Client: What kind of surface does this antibody Fv cover on its target, small ribosomal subunit protein uS17?

Target: MEARNLRKTRTGVVTSNKMEKTITVAVERKVKHPIYGKFVKKTTKFHAHDDKNECSIGDIVKIMETRPLSKTKRWRLVEVVEKVK

Starting Fv: VH: EVQLQESGPSLVKPSQTLSLTCSVTGDSVASDMWSWIRKFPGNKLEYMGYISSKGRIYYHPSLKSRISITRDTSKNQHYLQLSSVTTEDTATYYCANGYGDYWGEGTLVTVSA VL: DIVLTQSPATLSVTPGDSVSLSCRASQSVDEYLHWYQQKSHESPRLLIKYADELQSGIPSRFSGSGSGTDFTLSINSVETEDFGMYFCQQTLKNPETFGGGTKLEIK

Computed backbone of the complex, before any changes:
Amino acid sequence: MEARNLRKTRTGVVTSNKMEKTITVAVERKVKHPIYGKFVKKTTKFHAHDDKNECSIGDIVKIMETRPLSKTKRWRLVEVVEKVK
Amino acid sequence: EVQLQESGPSLVKPSQTLSLTCSVTGDSVASDMWSWIRKFPGNKLEYMGYISSKGRIYYHPSLKSRISITRDTSKNQHYLQLSSVTTEDTATYYCANGYGDYWGEGTLVTVSA
Amino acid sequence: DIVLTQSPATLSVTPGDSVSLSCRASQSVDEYLHWYQQKSHESPRLLIKYADELQSGIPSRFSGSGSGTDFTLSINSVETEDFGMYFCQQTLKNPETFGGGTKLEIK
């Protein structure tokens, strides 16, 4: 059995759970603008599989990279880090 | 140690409603997803549906008009109701958590006149 | 619905043999394929999640492989406690479905 410890993980906020077993996760990072020198926020949205539809919009979740067998779902929910109230 | 135990009638008449209870110990019903699976004679398994920790519900399309999955967090139980049963609903019924880590022992329910 | 076809239906072996059980999906289920063992008069026991993730407490002689439509459960050196039914399950698409099972029995 091959180890999975090299898979990438990301933490972000669930912004959509409209599709069955699918969540959209927004991951923010701050990057220094190469010309202006100020930090700006960059947001990347990931589609992840939520096997049991457990996530709500606003949940903070950890997602993990899967084997790339689907063009649109390369990530899987690992855990709900913080549930929205 | 999470444990699940099904309870309810072992014999139900056609056209009646089958009602089963799953009692959970060692975990909170509110914190996990709960599902029902049945095994027909001949070893066919059917995933009937689930209720999530947030109360989201999924039902198998063939059961959608007859099935209800609910929970009571104060009793730490979740429930299956299946209305208008026929002899084709005869099966061993299992409760499980949504990820399949914990299963009840199963209860055979026979639908017969 | 995604149909999972397990083969062979029955596999007769002697303890110590190594075996492979097949599960084929009617359409891709990516890595969302899981394996269960069910012994006589027992509830199903989860062995492997996500094609190849061995679950805690499951002996290392069990392993899983595959992705997409073709999946394999392997048992290296079968022990007497391993005889029983084995089912695959897909969780990519609703309705979640199970295979018809493979019976592993003593020769």

Consultant: Mostly loops, with a few strand residues. The acidic and polar stretch from Asp51 to Glu54 is interrupted by Lys52, and the patch also includes the basic Arg7, Lys21 and Arg76. Unprefixed residues are the target's, while H: and L: mark the binder's heavy and light chains, each numbered sequentially. All structures and binding effects here are computed, not measured. Each variant is built on and compared with the baseline, the best design so far.

Client: What does H:Lys54Pro/H:Arg56Tyr do?

Consultant: Predicted binding is stronger, so this becomes the baseline. H:Lys54 gives up a salt bridge to Asp59 and contacts with Ser56 and Lys83, and the proline packs against Glu54. The tyrosine keeps the arginine's packing on Asn53 but loses its backbone hydrogen bonds, while H:Ser52 gains one to the Asn53 backbone. CDR-H2 may fit more closely, though neither swap can be credited alone.

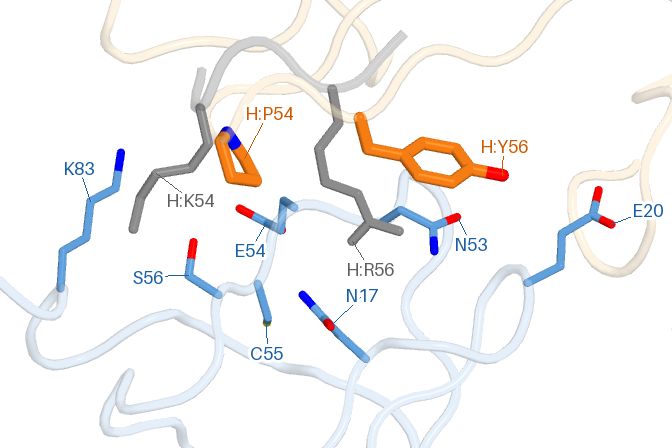
H:Lys54Pro/H:Arg56Tyr beside Asn53, Glu54, Ser56 and Lys83, with old side chains gray, new ones orange and target residues blue. In every panel, a dashed line is a polar contact in that particular model; the discussion ignores those that don't recur across predictions.

Client: And H:Tyr56Gln/L:Tyr50Trp?

Consultant: It ranks far worse, with no reliable pose to inspect. In the baseline, H:Tyr56 rests on Asn53, and L:Tyr50 in CDR-L2 hydrogen-bonds to Asp51 while lying against Arg76. Tryptophan is bulkier and lacks the hydroxyl, which might spoil that dual role, but the glutamine could contribute too.

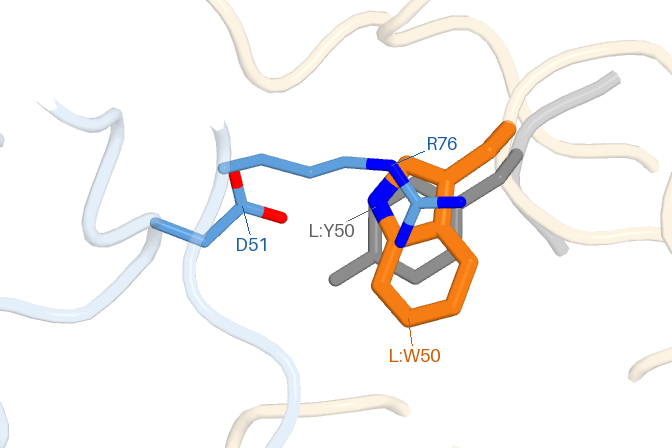
L:Tyr50Trp with Asp51 and Arg76.

Client: How about L:Thr91Ile/L:Leu92Ile in CDR-L3?

Consultant: Computed binding goes down. L:Ile91 keeps the backbone hydrogen bonds to Lys21 and His49, but merely packs against Asp51, where threonine makes a hydrogen bond. Position L:92 only grazes the target either way. A hydrocarbon against a carboxylate is the likely cost.

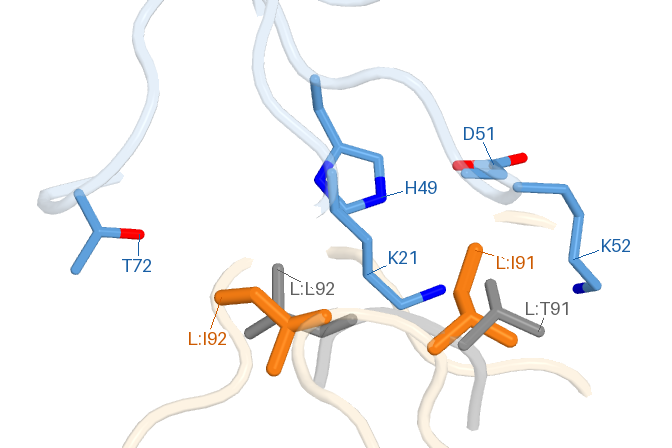
L:Thr91Ile/L:Leu92Ile near Lys21, His49 and Asp51.

Client: What happens with H:Gly98Asp/L:Asn94Pro?

Consultant: The calculation strongly disfavors it, and the docking becomes uncertain. The backbone of H:Gly98 in CDR-H3 normally bonds to Lys52, and L:Asn94 bonds to Glu20. Aspartate might crowd the lysine despite the attractive charge, while proline cannot donate a hydrogen bond and restricts the loop. Either could be responsible.

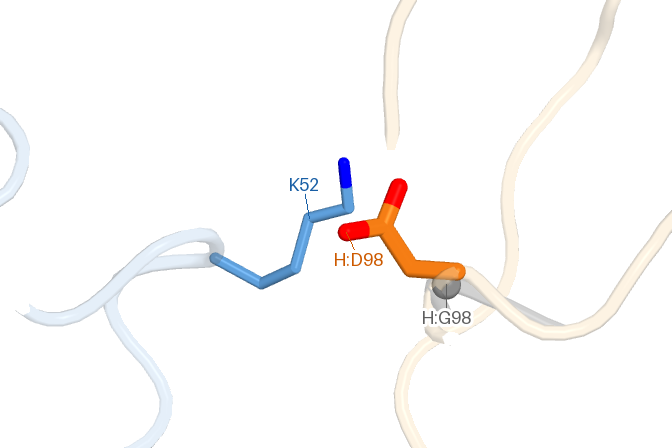
H:Gly98Asp near Lys52, overlaid on the baseline's pose.

Client: What about H:Met33Ser/H:Gly98Ala?

Consultant: This ranks better, and both swaps carry forward. In CDR-H1, methionine's packing on Lys52 and Glu54 gives way to a serine hydrogen bond with Glu54. H:Ala98 retains the backbone bond to Lys52 and adds packing against it, and L:Asp30 gains a bond to Ser70. A hydroxyl plausibly suits the acidic Glu54, though the swaps' shares are unresolved.

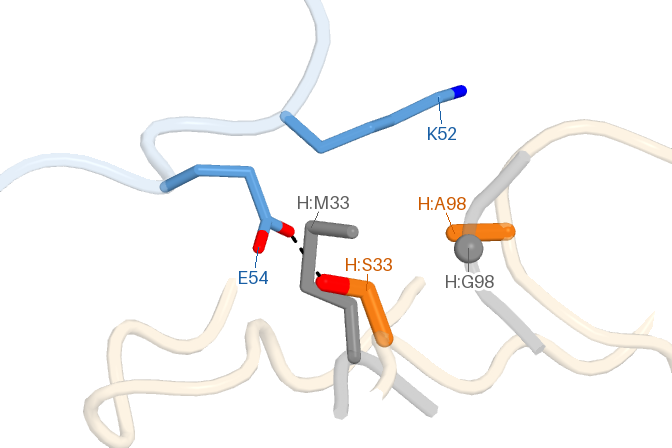
H:Met33Ser/H:Gly98Ala beside Lys52 and Glu54.

Client: Where does H:Ala98Tyr/L:Tyr50Glu land?

Consultant: Far below the baseline in predicted binding, without a trustworthy pose. Tyrosine may be too large for alanine's place against Lys52. Glutamate removes the ring that lies on Arg76 and could repel Asp51, the old hydroxyl's partner.

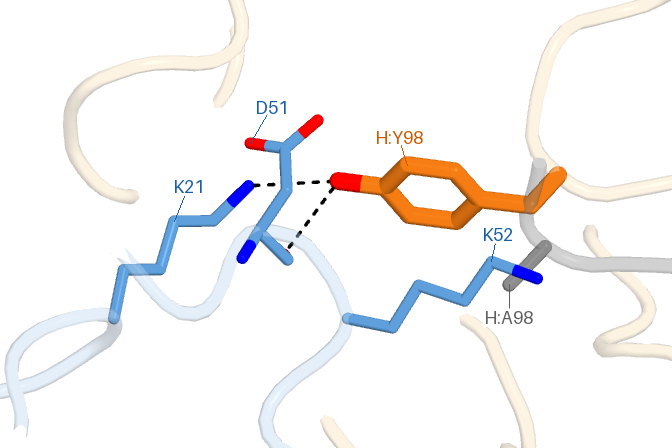
H:Ala98Tyr with Lys21, Asp51 and Lys52.

Client: And H:Ser53Gly/L:Leu92Tyr?

Consultant: The ranking is about the same, so the baseline stays. Glycine drops the serine's hydrogen bond to Lys83, and the bond from H:Ser33 to Glu54 also disappears. L:Tyr92 reaches Thr72 with a hydrogen bond that leucine cannot make. The gain may offset the losses, or these contacts may all matter little.

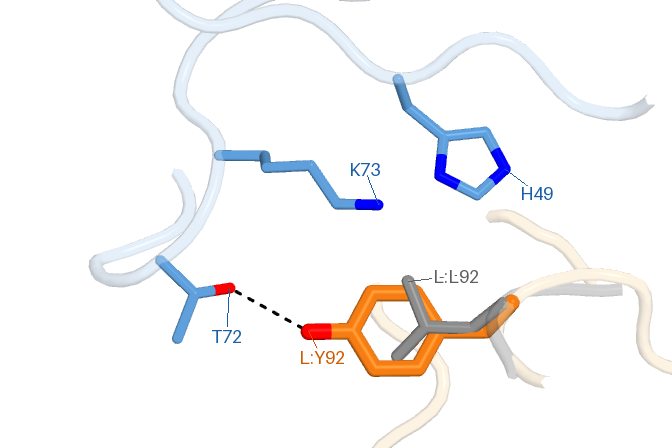
L:Leu92Tyr near His49, Thr72 and Lys73.

Client: What comes of H:Tyr50Met/H:Ala98Gly?

Consultant: Computed binding hardly moves, and neither swap is kept. H:Met50 still packs on Lys52 but lacks the tyrosine's hydrogen bond to Asn53. Glycine keeps the backbone bond to Lys52 without alanine's packing. Unless the effects cancel, both the hydroxyl and the methyl seem dispensable.

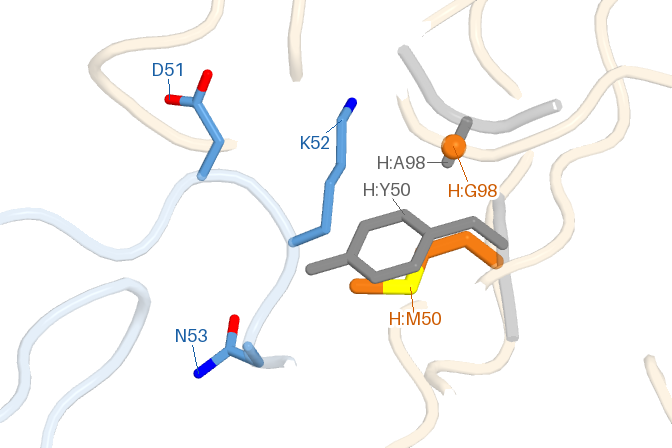
H:Tyr50Met/H:Ala98Gly around Asp51, Lys52 and Asn53.

Client: How does H:Ser52Asn/L:Glu96Asn fare?

Consultant: Predicted binding is much weaker, and no dependable complex emerges. L:Glu96 in CDR-L3 forms salt bridges with Lys21 and Lys52, which a shorter, neutral asparagine cannot reproduce. That is a likely loss, although enlarging H:Ser52 could also disturb its bond to the Asn53 backbone.

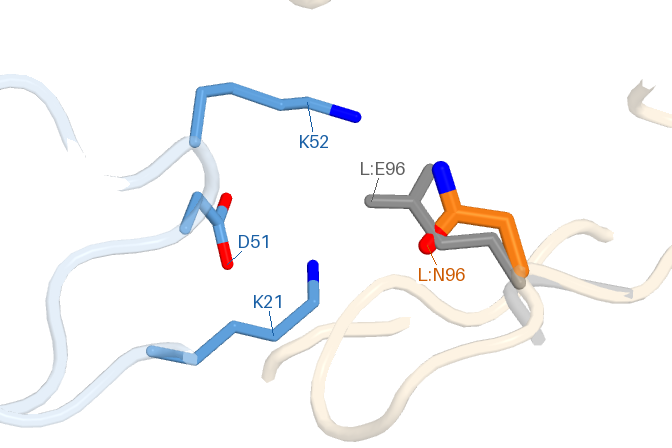
L:Glu96Asn overlaid on the baseline's pose, with Lys21, Asp51 and Lys52.

Client: What about L:Glu31Ile/L:Tyr32Ser in CDR-L1?

Consultant: It ranks worse. Isoleucine keeps the packing on Thr66 but loses glutamate's salt bridges to Arg7 and Arg76 and its bond to the Arg67 backbone. Serine gives up the ring's packing on His49 and Arg76. L:Asp30 finds a salt bridge to Arg74, apparently too little to compensate.

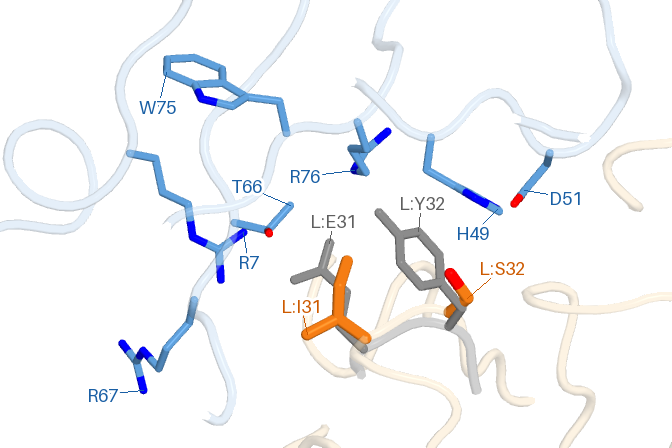
L:Glu31Ile/L:Tyr32Ser among Arg7, His49, Thr66, Arg67 and Arg76.

Client: And H:Tyr50Phe/H:Tyr56Thr?

Consultant: The calculation shows no clear preference, so the baseline holds. Phenylalanine packs on Lys52 without bonding to Asn53, again suggesting that the hydroxyl is optional. Threonine takes over the packing on Asn53, so H:56 apparently needs no ring.

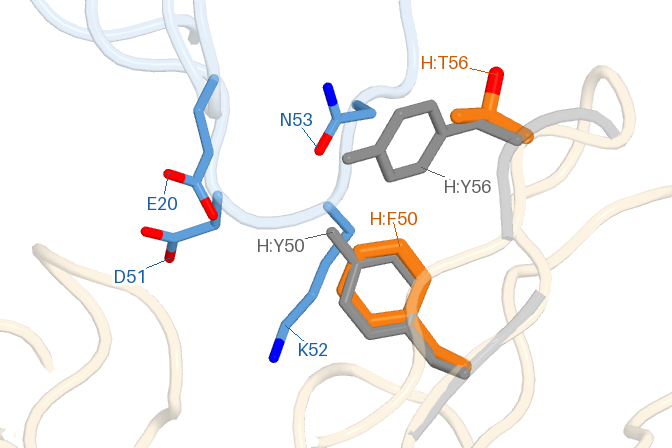
H:Tyr50Phe/H:Tyr56Thr next to Lys52 and Asn53.

Client: What does L:Asp30Ser/L:Tyr50Val give?

Consultant: Computed binding drops sharply, and the placement is too uncertain to read. Valine cannot match the tyrosine's hydrogen bond to Asp51 and offers Arg76 no ring, while serine may miss the aspartate's bond to Ser70. Variants replacing L:Tyr50 with tryptophan, glutamate or valine all fare badly, which points to this tyrosine, though each carries another swap.

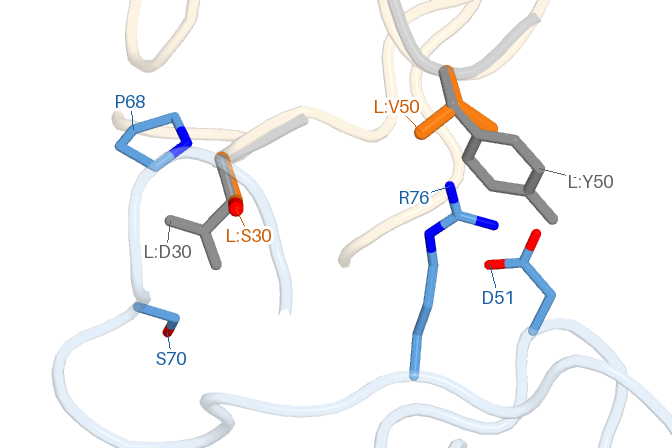
L:Tyr50Val/L:Asp30Ser laid onto the baseline's pose, with Asp51, Ser70 and Arg76.

Client: How about H:Tyr56Arg/L:Thr91Ser?

Consultant: It ranks level with the baseline and is not adopted. Arginine packs on Asn53 as tyrosine does and adds a bond to the Asn17 backbone. Serine preserves threonine's hydrogen bonds to Lys21, His49 and Asp51. Set beside the isoleucine result, this suggests that the hydroxyl at L:91 matters more than the methyl.

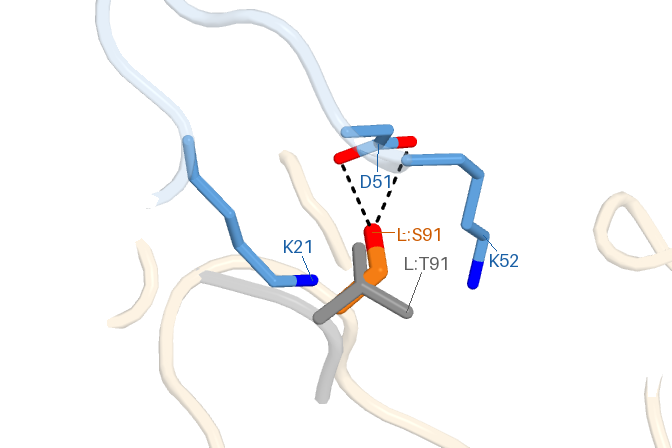
L:Thr91Ser with Lys21, Asp51 and Lys52.

Client: And L:Glu31Phe/L:Asn94Asp?

Consultant: That pair is heavily disfavored by the calculation. Phenylalanine packs on Thr66 and Arg67 but forfeits the salt bridges to Arg7 and Arg76. L:Asp94 gains a salt bridge to Lys21, yet puts a negative charge beside Glu20, where asparagine makes a hydrogen bond. Lost attraction and new repulsion probably add up.

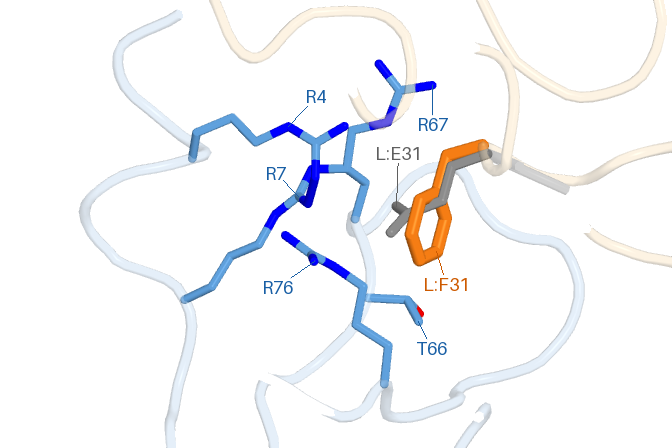
L:Glu31Phe near Arg7, Thr66, Arg67 and Arg76.

Client: What happens with L:Thr91Glu/L:Leu92Gln?

Consultant: Predicted binding is weaker. L:Glu91 reaches Lys52 for a salt bridge, but presses its charge against Asp51 and loses the hydrogen bonds to Asp51 and Lys21. Glutamine, like leucine, only brushes the surface. As with isoleucine, leaving Asp51 without its hydroxyl partner seems costly.

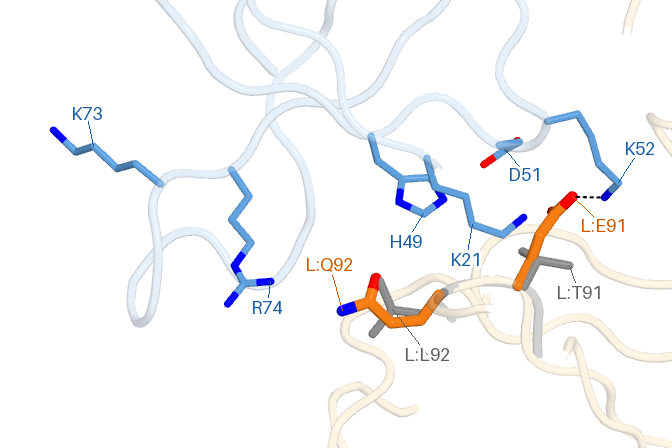
L:Thr91Glu/L:Leu92Gln around Lys21, His49, Asp51 and Lys52.

Client: How does H:Ala98Asn/L:Asp52Asn compare?

Consultant: It ranks worse. H:Asn98 packs on Lys52 and Glu54 but loses the backbone bond to Lys52. H:Tyr47 also loses its hydrogen bond to that lysine, and H:Tyr99 its packing there and its bond to Glu54. Position L:52 has no lasting contact before or after, so the larger side chain at H:98 is the likelier cause.

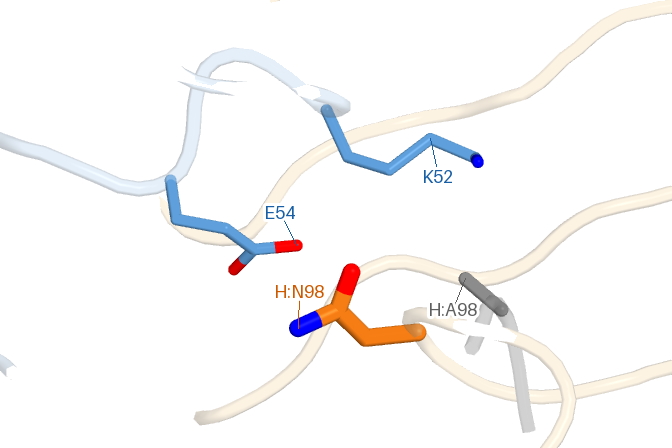
H:Ala98Asn beside Lys52 and Glu54.

Client: What about H:Ser52His/H:Ala98Trp?

Consultant: Computed binding falls steeply, leaving no credible pose. Both swaps put rings where small residues make hydrogen bonds, H:Ser52 to the Asn53 backbone and H:Ala98 to Lys52. Crowding is a reasonable guess, since every variant with more than alanine at H:98 ranks lower.

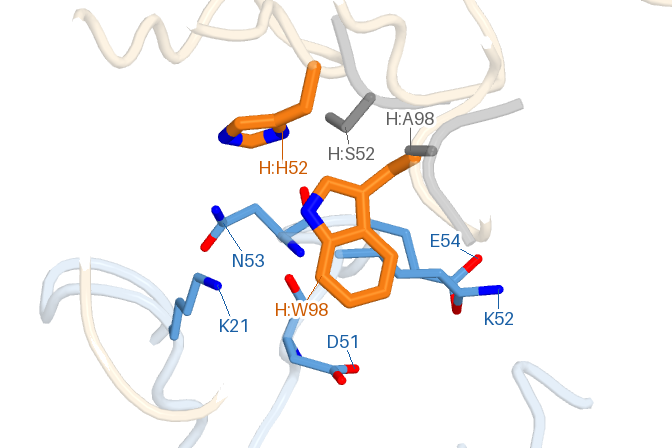
H:Ser52His/H:Ala98Trp near Lys52, Asn53 and Glu54.

Client: And H:Tyr50Trp/L:Leu92Met?

Consultant: The calculation favors it, making it the new baseline. Tryptophan keeps the packing on Lys52 and trades the bond to Asn53 for one to the Lys52 backbone. H:Ser53 gains a bond to Glu54 as H:Tyr99 loses its own. L:Met92 touches the target only lightly, like leucine. The indole, with both a broad face and a donor, is the likelier contributor, though it is not tested alone.

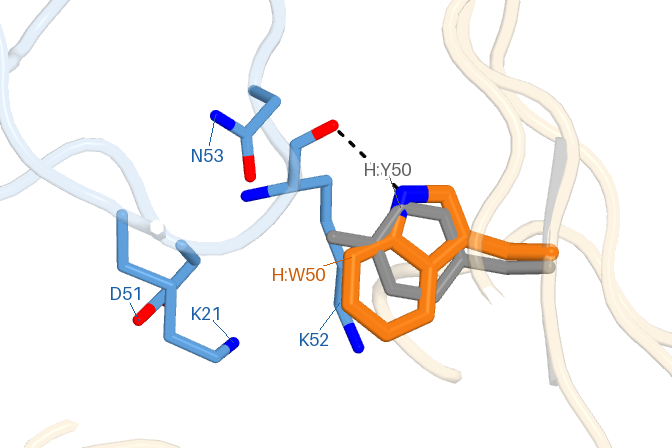
H:Tyr50Trp with Lys21, Asp51, Lys52 and Asn53.

Client: Which design is best overall?

Consultant: That last one, which ranks far better than the start and has a confidently predicted interface. It carries H:Met33Ser/H:Tyr50Trp/H:Lys54Pro/H:Arg56Tyr/H:Gly98Ala/L:Leu92Met.

Final Fv: VH: EVQLQESGPSLVKPSQTLSLTCSVTGDSVASDSWSWIRKFPGNKLEYMGWISSPGYIYYHPSLKSRISITRDTSKNQHYLQLSSVTTEDTATYYCANAYGDYWGEGTLVTVSA VL: DIVLTQSPATLSVTPGDSVSLSCRASQSVDEYLHWYQQKSHESPRLLIKYADELQSGIPSRFSGSGSGTDFTLSINSVETEDFGMYFCQQTMKNPETFGGGTKLEIK

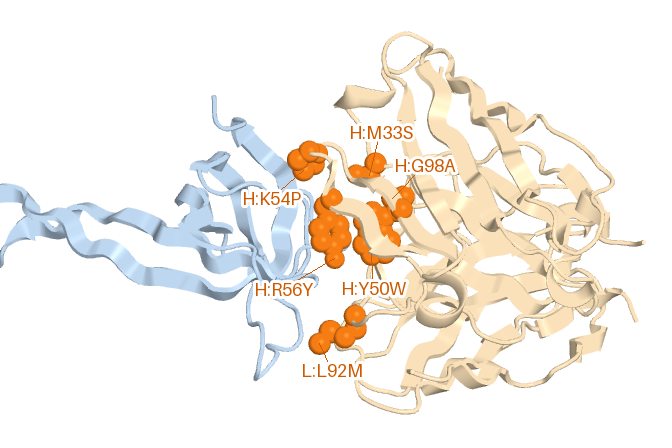
The final complex, with the target pale blue, the binder pale orange and side chains that differ from the start as orange spheres.

Client: So what does this target want from a binder?

Consultant: The swaps come in pairs, so single positions are inferences, but the predictions favor enclosing Lys52. That means a large packing residue at H:50, with tryptophan in the best design, H:Tyr99 alongside, glycine or alanine at H:98, and L:Glu96 bridging to Lys21. Along Asn53 and Glu54, they favor serines at H:33 and H:52, with proline at H:54.

On the light chain, they favor hydroxyls for Asp51, from L:Tyr50 and from threonine or serine at L:91. They also favor L:Glu31 for Arg7 and Arg76, L:Tyr32 against His49 and Arg76, and neutral L:Asn94 beside Glu20. Positions H:56 and L:92 look more permissive.

The calculations argue against bulk at H:52 or H:98, removing the charge at L:31 or L:96, and replacing L:Tyr50. They also disfavor new acids beside Asp51 or Glu20, even where a nearby lysine offers a salt bridge.